How can a small protein grip a surface where nonpolar side chains, exposed backbone and charged groups lie side by side? That is the problem posed by this site on a DUF2487 family protein from Bacillaceae, where a proline-containing loop and nearby helices present all three. The outcomes below, like the structures behind them, are computational estimates and have not been measured.

Target sequence: MKWNTHDADVYLNAKEYIDTAVIPLISVDLGDQFKSAVSKGEFTSILAEELERQLKGRIYLFPPCTYLEADEKSAQHIADLKEMAEKHFRHIVFLTTDERWKQMLDSEQKLLWVPAIPLEHMKDSLKQKLLEDQIEQILNILLQYWNS

Starting minibinder: MSPRQRRARAALLLRVAFLRRIAAGAPISGDIRSFIQYTLKIGDDTLRSPSVDDEDFDGISRLQTYMAEEFLPPKDSERYLRYKRKVNKLYGV

The two are predicted to dock like this:
Amino acid sequence: MKWNTHDADVYLNAKEYIDTAVIPLISVDLGDQFKSAVSKGEFTSILAEELERQLKGRIYLFPPCTYLEADEKSAQHIADLKEMAEKHFRHIVFLTTDERWKQMLDSEQKLLWVPAIPLEHMKDSLKQKLLEDQIEQILNILLQYWNS
Amino acid sequence: MSPRQRRARAALLLRVAFLRRIAAGAPISGDIRSFIQYTLKIGDDTLRSPSVDDEDFDGISRLQTYMAEEFLPPKDSERYLRYKRKVNKLYGV
């Protein structure tokens, strides 16, 4: 399920099955880290889209939650978003390539951190292998969440 | 494989061995160390494939550089960059 009106209609009739919200965290930086932030956000989006494609029957992919810094203000916004979303979804999972969130979020927050991989200049076969391996790792973590 | 390609492959495989040693001693988290070991394995497997080509050499070289600069301590990254420069000079990569 994605953030569009068609999928929202499907979700409203399938809430007991679509029980997992996936919320991408993407930094916006227009300074010295601009290209790095764009590259990391692009990889996070590619990964989130592929994850949704494989898990359409269970996950709802949210719009990216954007932030300027991985600071306490942004962490509070994420906590508020989780609090609202958990009224409607059994599992709330944040997806990021920003390792700063590993220290800023509580252990109660379900954080999926993966390192960003710069996919430009790679053959399609290498890109596909790297993405498949990351997705397999994420699926193993989600299975643990779902079985707990 | 051309003589130039054989030298490029040898240089990049030497970088795999070098980065594996640096990452083992680096003060980094277990998650980051596991990611580095994974990417080094992917690089090794790609470089040993019978279908390896110049695009693969460029991609793996960029991945090794990115990983070292992004996740290894600056001192280890500088040591890696010095090693990379030596290998590039010797092998024309």

Each trial mutates the parent, meaning the best binder so far.

## Trial 1: Position 71

What happens when F71Y adds a hydroxyl to a ring in the binder's helix 3?

Result: Predicted affinity increases, and the mutation is kept. Like the phenylalanine, Tyr71 rests on target Pro115, but it also hydrogen-bonds to the backbone of target Ala116, while binder Tyr66 gives up its bond to that backbone. Binder Ile32 and Leu63 gain contacts with target Trp113 and Pro118, respectively, so the benefit may include better packing nearby.

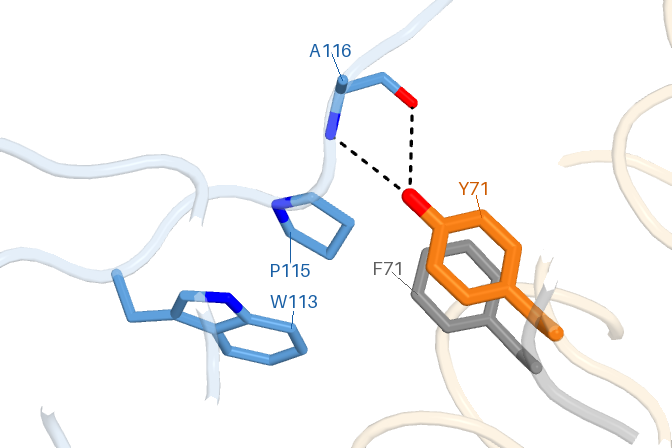
F71Y beside target Trp113, Pro115 and Ala116, with the old side chain gray, the new one orange and target residues blue. Throughout, dashed lines are the polar contacts of just the one model drawn; the text counts only contacts that most of the models share.

## Trial 2: Position 66

How does the binder respond to Y66L, which swaps a helix 3 ring for a branched side chain?

Result: The mutation is predicted to weaken binding greatly. The parent's Tyr66 lies against target Pro118, whereas the leucine variant cannot be placed reliably on the target. Aromatic faces often pair well with proline rings, and hydrophobicity alone may be no substitute.

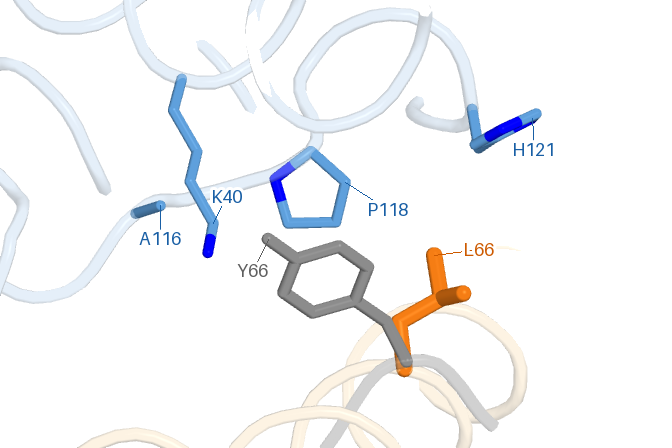
Y66L with target Lys40, Ala116, Pro118 and His121.

## Trial 3: Position 66

What does a short, acidic side chain, Y66D, do at the same place?

Result: The variant underperforms in silico, so Tyr66 stays. Asp66 still touches target Pro118 but presumably covers it less well than a ring does. The contacts do not explain why aspartate costs less than leucine.

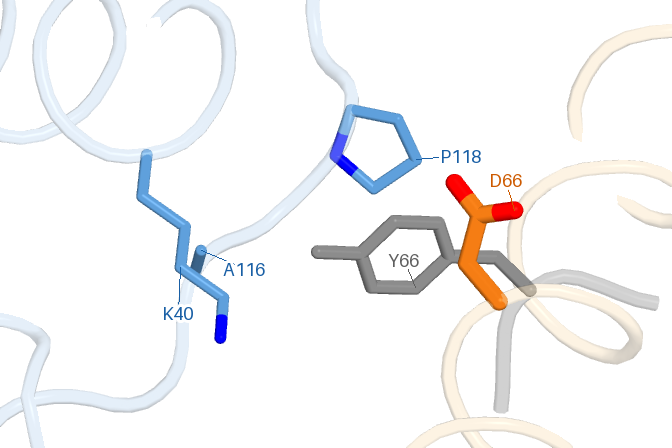
Y66D with target Lys40, Ala116 and Pro118.

## Trial 4: Positions 31 and 62

What follows from pairing D31E in helix 2 with R62H in helix 3?

Result: The pair is predicted to strengthen binding, and both mutations enter the parent. The longer Glu31 retains the aspartate's salt bridge to target Lys102 and its contact with target Trp113. His62 meets target His121, as arginine did, and additionally target Pro118. That extra packing may help, but neither mutation is tested alone.

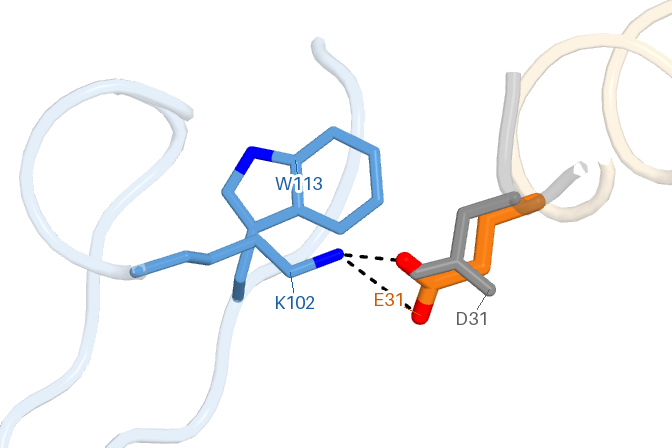
D31E with target Lys102 and Trp113.

## Trial 5: Positions 29 and 66

How does S29N, in a binder loop, fare together with Y66E?

Result: There is a large predicted loss. In the parent, Ser29 grazes target Glu99 and Tyr66 sits on target Pro118; the variant yields no dependable model of the complex. Removing the ring is a plausible cause, given the earlier mutations at position 66, although Asn29 may contribute.

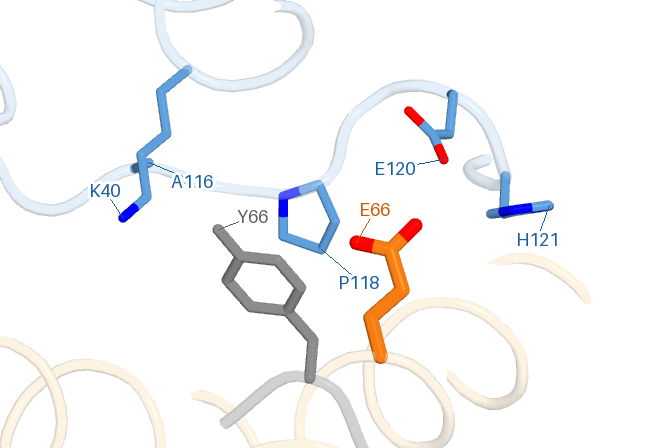
Y66E, overlaid on the parent's pose, near target Lys40, Pro118, Glu120 and His121.

## Trial 6: Position 62

What is the effect of H62F, which trades a polar ring in helix 3 for a nonpolar one?

Result: Predicted affinity decreases sharply, and His62 remains. Phe62 touches the same target residues, Pro118 and His121, while binder Glu31 loses contact with target Trp113. Histidine's smaller size or polarity may suit this spot, but these modest contact changes hardly account for so large an effect.

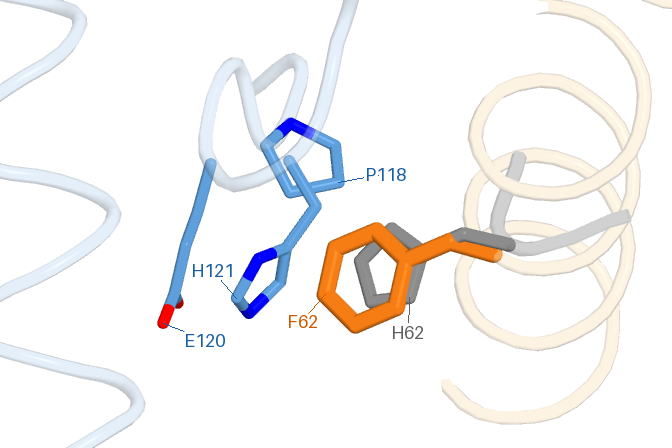
H62F with target Pro118, Glu120 and His121.

## Trial 7: Position 29

What happens when S29A removes a hydroxyl from the loop before helix 2?

Result: The variant underperforms by a wide margin in silico. Ser29 only brushes target Glu99, Ala29 has no consistent partner, and binder Ile42 loses contact with target Leu130. Serine can stabilize the start of a helix, so the cause may lie within the binder, though the contacts cannot establish this.

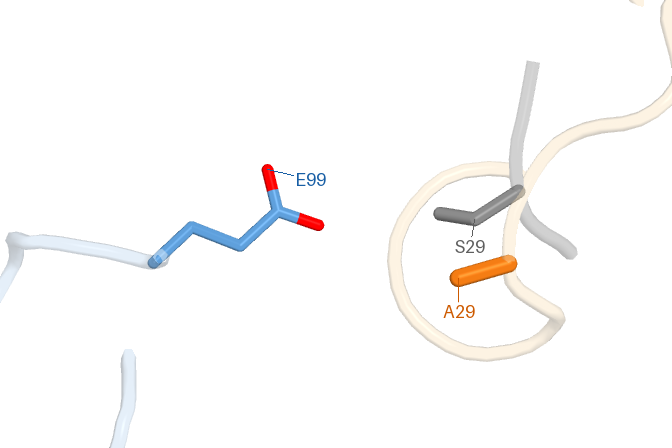
S29A with target Glu99.

## Trial 8: Position 38

How does Y38R, which places a positive charge in helix 2, compare with the parent?

Result: It brings a large predicted gain and becomes the new parent. Tyr38 lay against target Leu130 and Asp133, hydrogen-bonding to the latter. Arg38 instead forms a salt bridge with Asp133 and reaches target Gln137. Charge pairing probably helps, as may the shifts around it: binder Phe35 gains target Gln134, binder Ile42 gains target Asp133, and binder Leu63 moves from target Pro118 to Leu130.

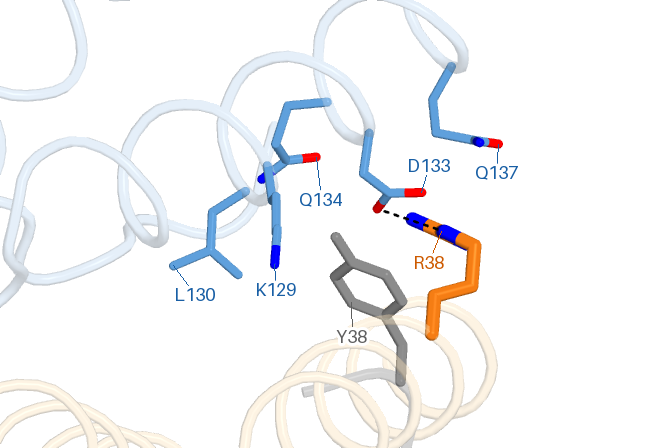
Y38R with target Lys129, Leu130, Asp133, Gln134 and Gln137.

## Trial 9: Positions 35 and 55

What comes of introducing two leucines, F35L in helix 2 and E55L in helix 3?

Result: Binding is predicted to weaken severely. The parent's Phe35 nestles against target Pro115, Ile117 and Gln134, and its Glu55 lies along target Lys123. No trustworthy bound arrangement emerges for the variant. Losing the broad ring, the negative charge near the lysine, or both could be responsible.

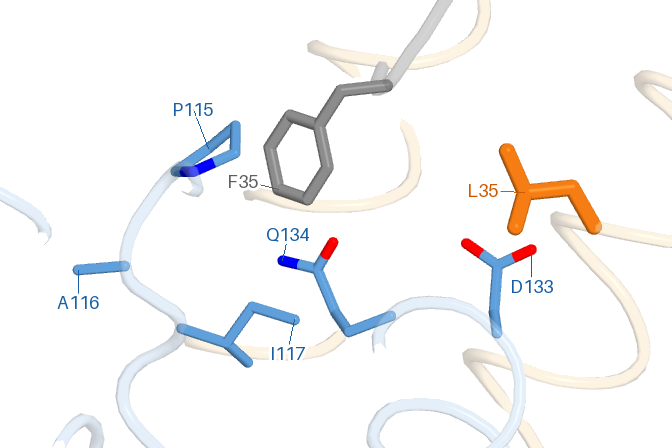
F35L, superimposed on the parent's pose, near target Pro115, Ile117 and Gln134.

## Trial 10: Positions 38 and 51

Where does R38M, combined with the loop mutation S51Y, leave the binder?

Result: Predicted affinity falls far below the parent's. Uncharged Met38 cannot form the salt bridge and only skims target Asp133. Binder Phe35 loses target Gln134, while binder Leu63 regains target Pro118. Tyr51, like the serine before it, scarcely reaches target Lys123, so the missing charge seems the likelier cause, though it is not isolated.

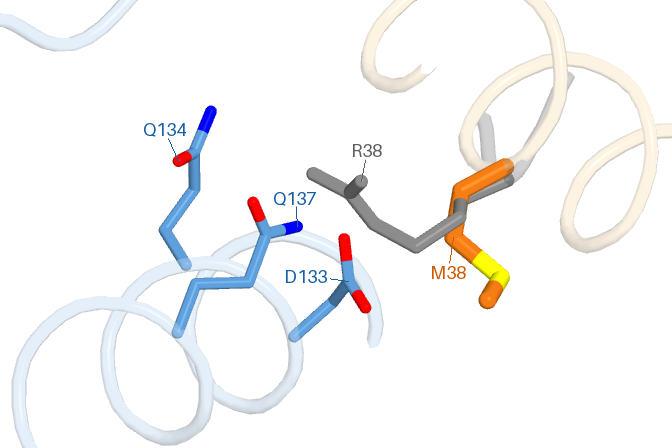
R38M with target Asp133, Gln134 and Gln137.

## Trial 11: Position 62

What does H62F do now that the parent carries Arg38?

Result: Again the predicted loss is large. In this parent, His62 contacts target Pro118 and His121 and also hydrogen-bonds to the latter. The variant's placement on the target is uncertain. Phenylalanine cannot supply that bond, and its showing in both parents suggests a preference for the smaller, polar ring.

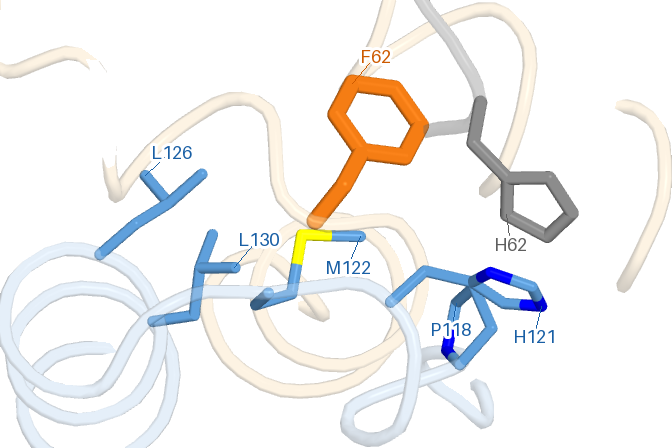
H62F, laid over the parent's pose, near target Pro118, His121 and Met122.

## Trial 12: Position 56

What happens when D56N turns a helix 3 acid into its amide?

Result: Predicted affinity decreases steeply. Binder Asp56 lies against target Lys123 and forms a salt bridge with it, whereas the asparagine variant has no well-defined binding mode. Because the two side chains are nearly the same shape, the negative charge is probably what matters.

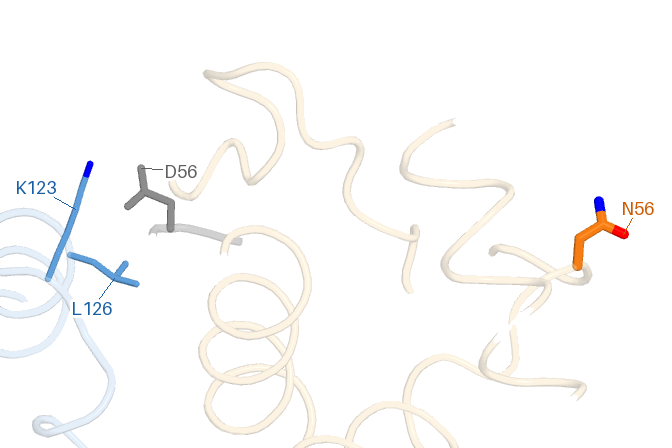
D56N, overlaid on the parent's pose, with target Lys123 and Leu126.

## Trial 13: Positions 35 and 56

How do F35Y and D56H perform together?

Result: The pair greatly underperforms the parent in silico. Tyr35 keeps target Pro115 and Ile117, loses Gln134 and hydrogen-bonds to the backbone of target Ala116. His56 still touches target Lys123 and bonds to target Ser125, but the salt bridge is gone. Binder Leu63 also regains target Pro118. The new hydrogen bonds apparently do not repay what is lost, though the cost cannot be divided between the mutations.

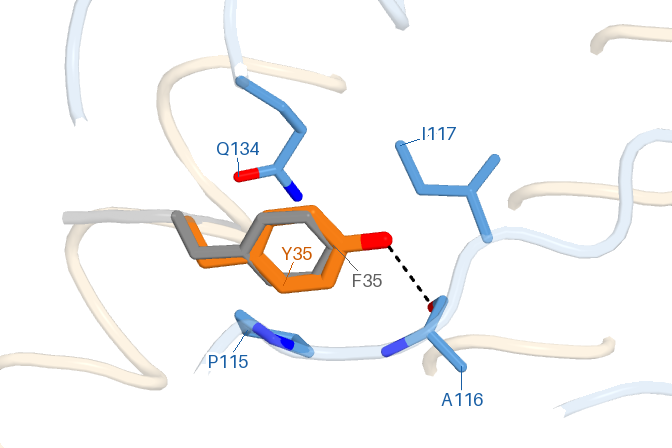
F35Y with target Pro115, Ala116, Ile117 and Gln134.

## Trial 14: Positions 31 and 56

What is the outcome when E31G accompanies D56N?

Result: Together they are predicted to weaken binding substantially. The parent's Glu31 pairs with target Lys102 and touches Trp113, while its Asp56 pairs with target Lys123. Without these acids, no reliable complex is predicted. D56N alone already gives a large predicted loss, so the glycine's own effect is unknown.

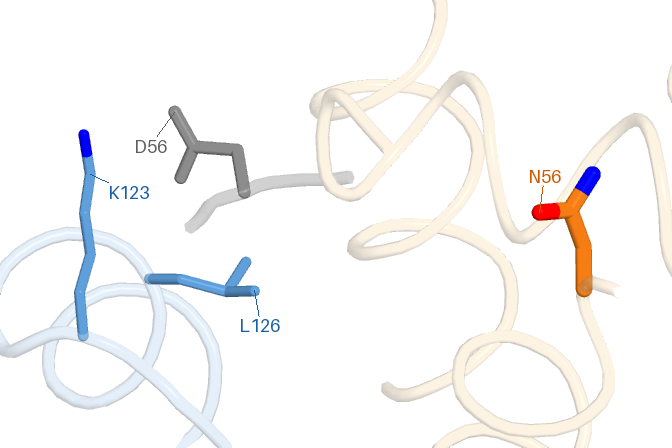
D56N in the double mutant, superimposed on the parent's pose, with target Lys123 and Leu126.

## Trial 15: Position 38

How does histidine compare with arginine in R38H?

Result: A large predicted loss leaves the parent unchanged. His38 touches and hydrogen-bonds to target Asp133 but lacks the salt bridge and the contact with target Gln137. Binder Phe35, Ile42 and Leu63 lose target Gln134, Lys129 and Leu130, respectively. Being shorter and mostly neutral, histidine probably offers too little reach and charge.

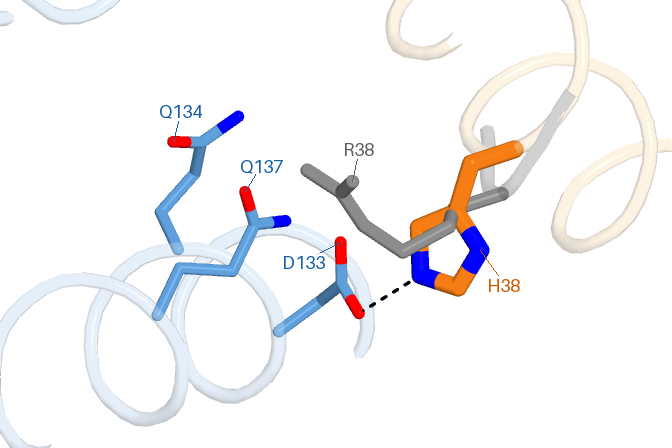
R38H with target Asp133, Gln134 and Gln137.

## What this target wants

The best design overall carries D31E, Y38R, R62H and F71Y. It far outperforms the starting binder in silico, and its interface is predicted with confidence.

Final sequence: MSPRQRRARAALLLRVAFLRRIAAGAPISGEIRSFIQRTLKIGDDTLRSPSVDDEDFDGISHLQTYMAEEYLPPKDSERYLRYKRKVNKLYGV

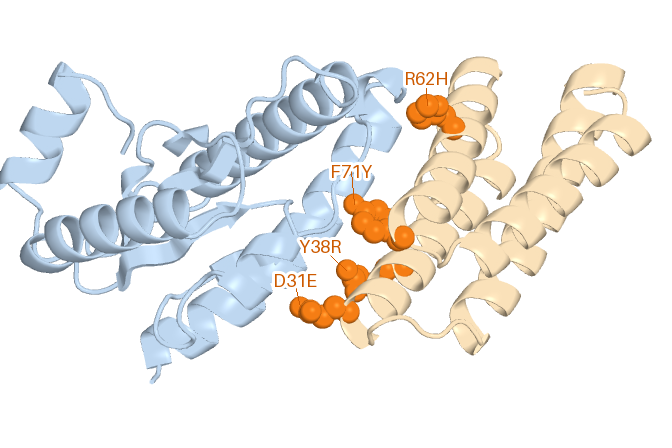
The whole final complex, with the target pale blue, the binder pale orange and the side chains that differ from the start as orange spheres.

The predictions favor a binder that complements the target's charges: a long, positive arginine at 38 for target Asp133, and an acid at 56 for target Lys123. Binder Glu31, Asp53 and Glu70 also pair with target Lys102, Lys123 and Lys40, respectively, although their individual worth is untested.

Along the target's loop, the predictions favor rings. Tyrosine at 71 covers target Pro115 and bonds to the neighboring backbone, tyrosine at 66 covers target Pro118, and histidine at 62 offers target His121 a polar partner. Phenylalanine at 35 is the best-supported choice against target Pro115 and Ile117, though it is only ever changed alongside another residue. Binder Ile32, Ile42 and Leu63 supply further nonpolar packing.

The predictions argue against neutralizing position 38 or 56, removing the ring at 66, placing phenylalanine at 62, or replacing Ser29 merely because it makes little contact with the target.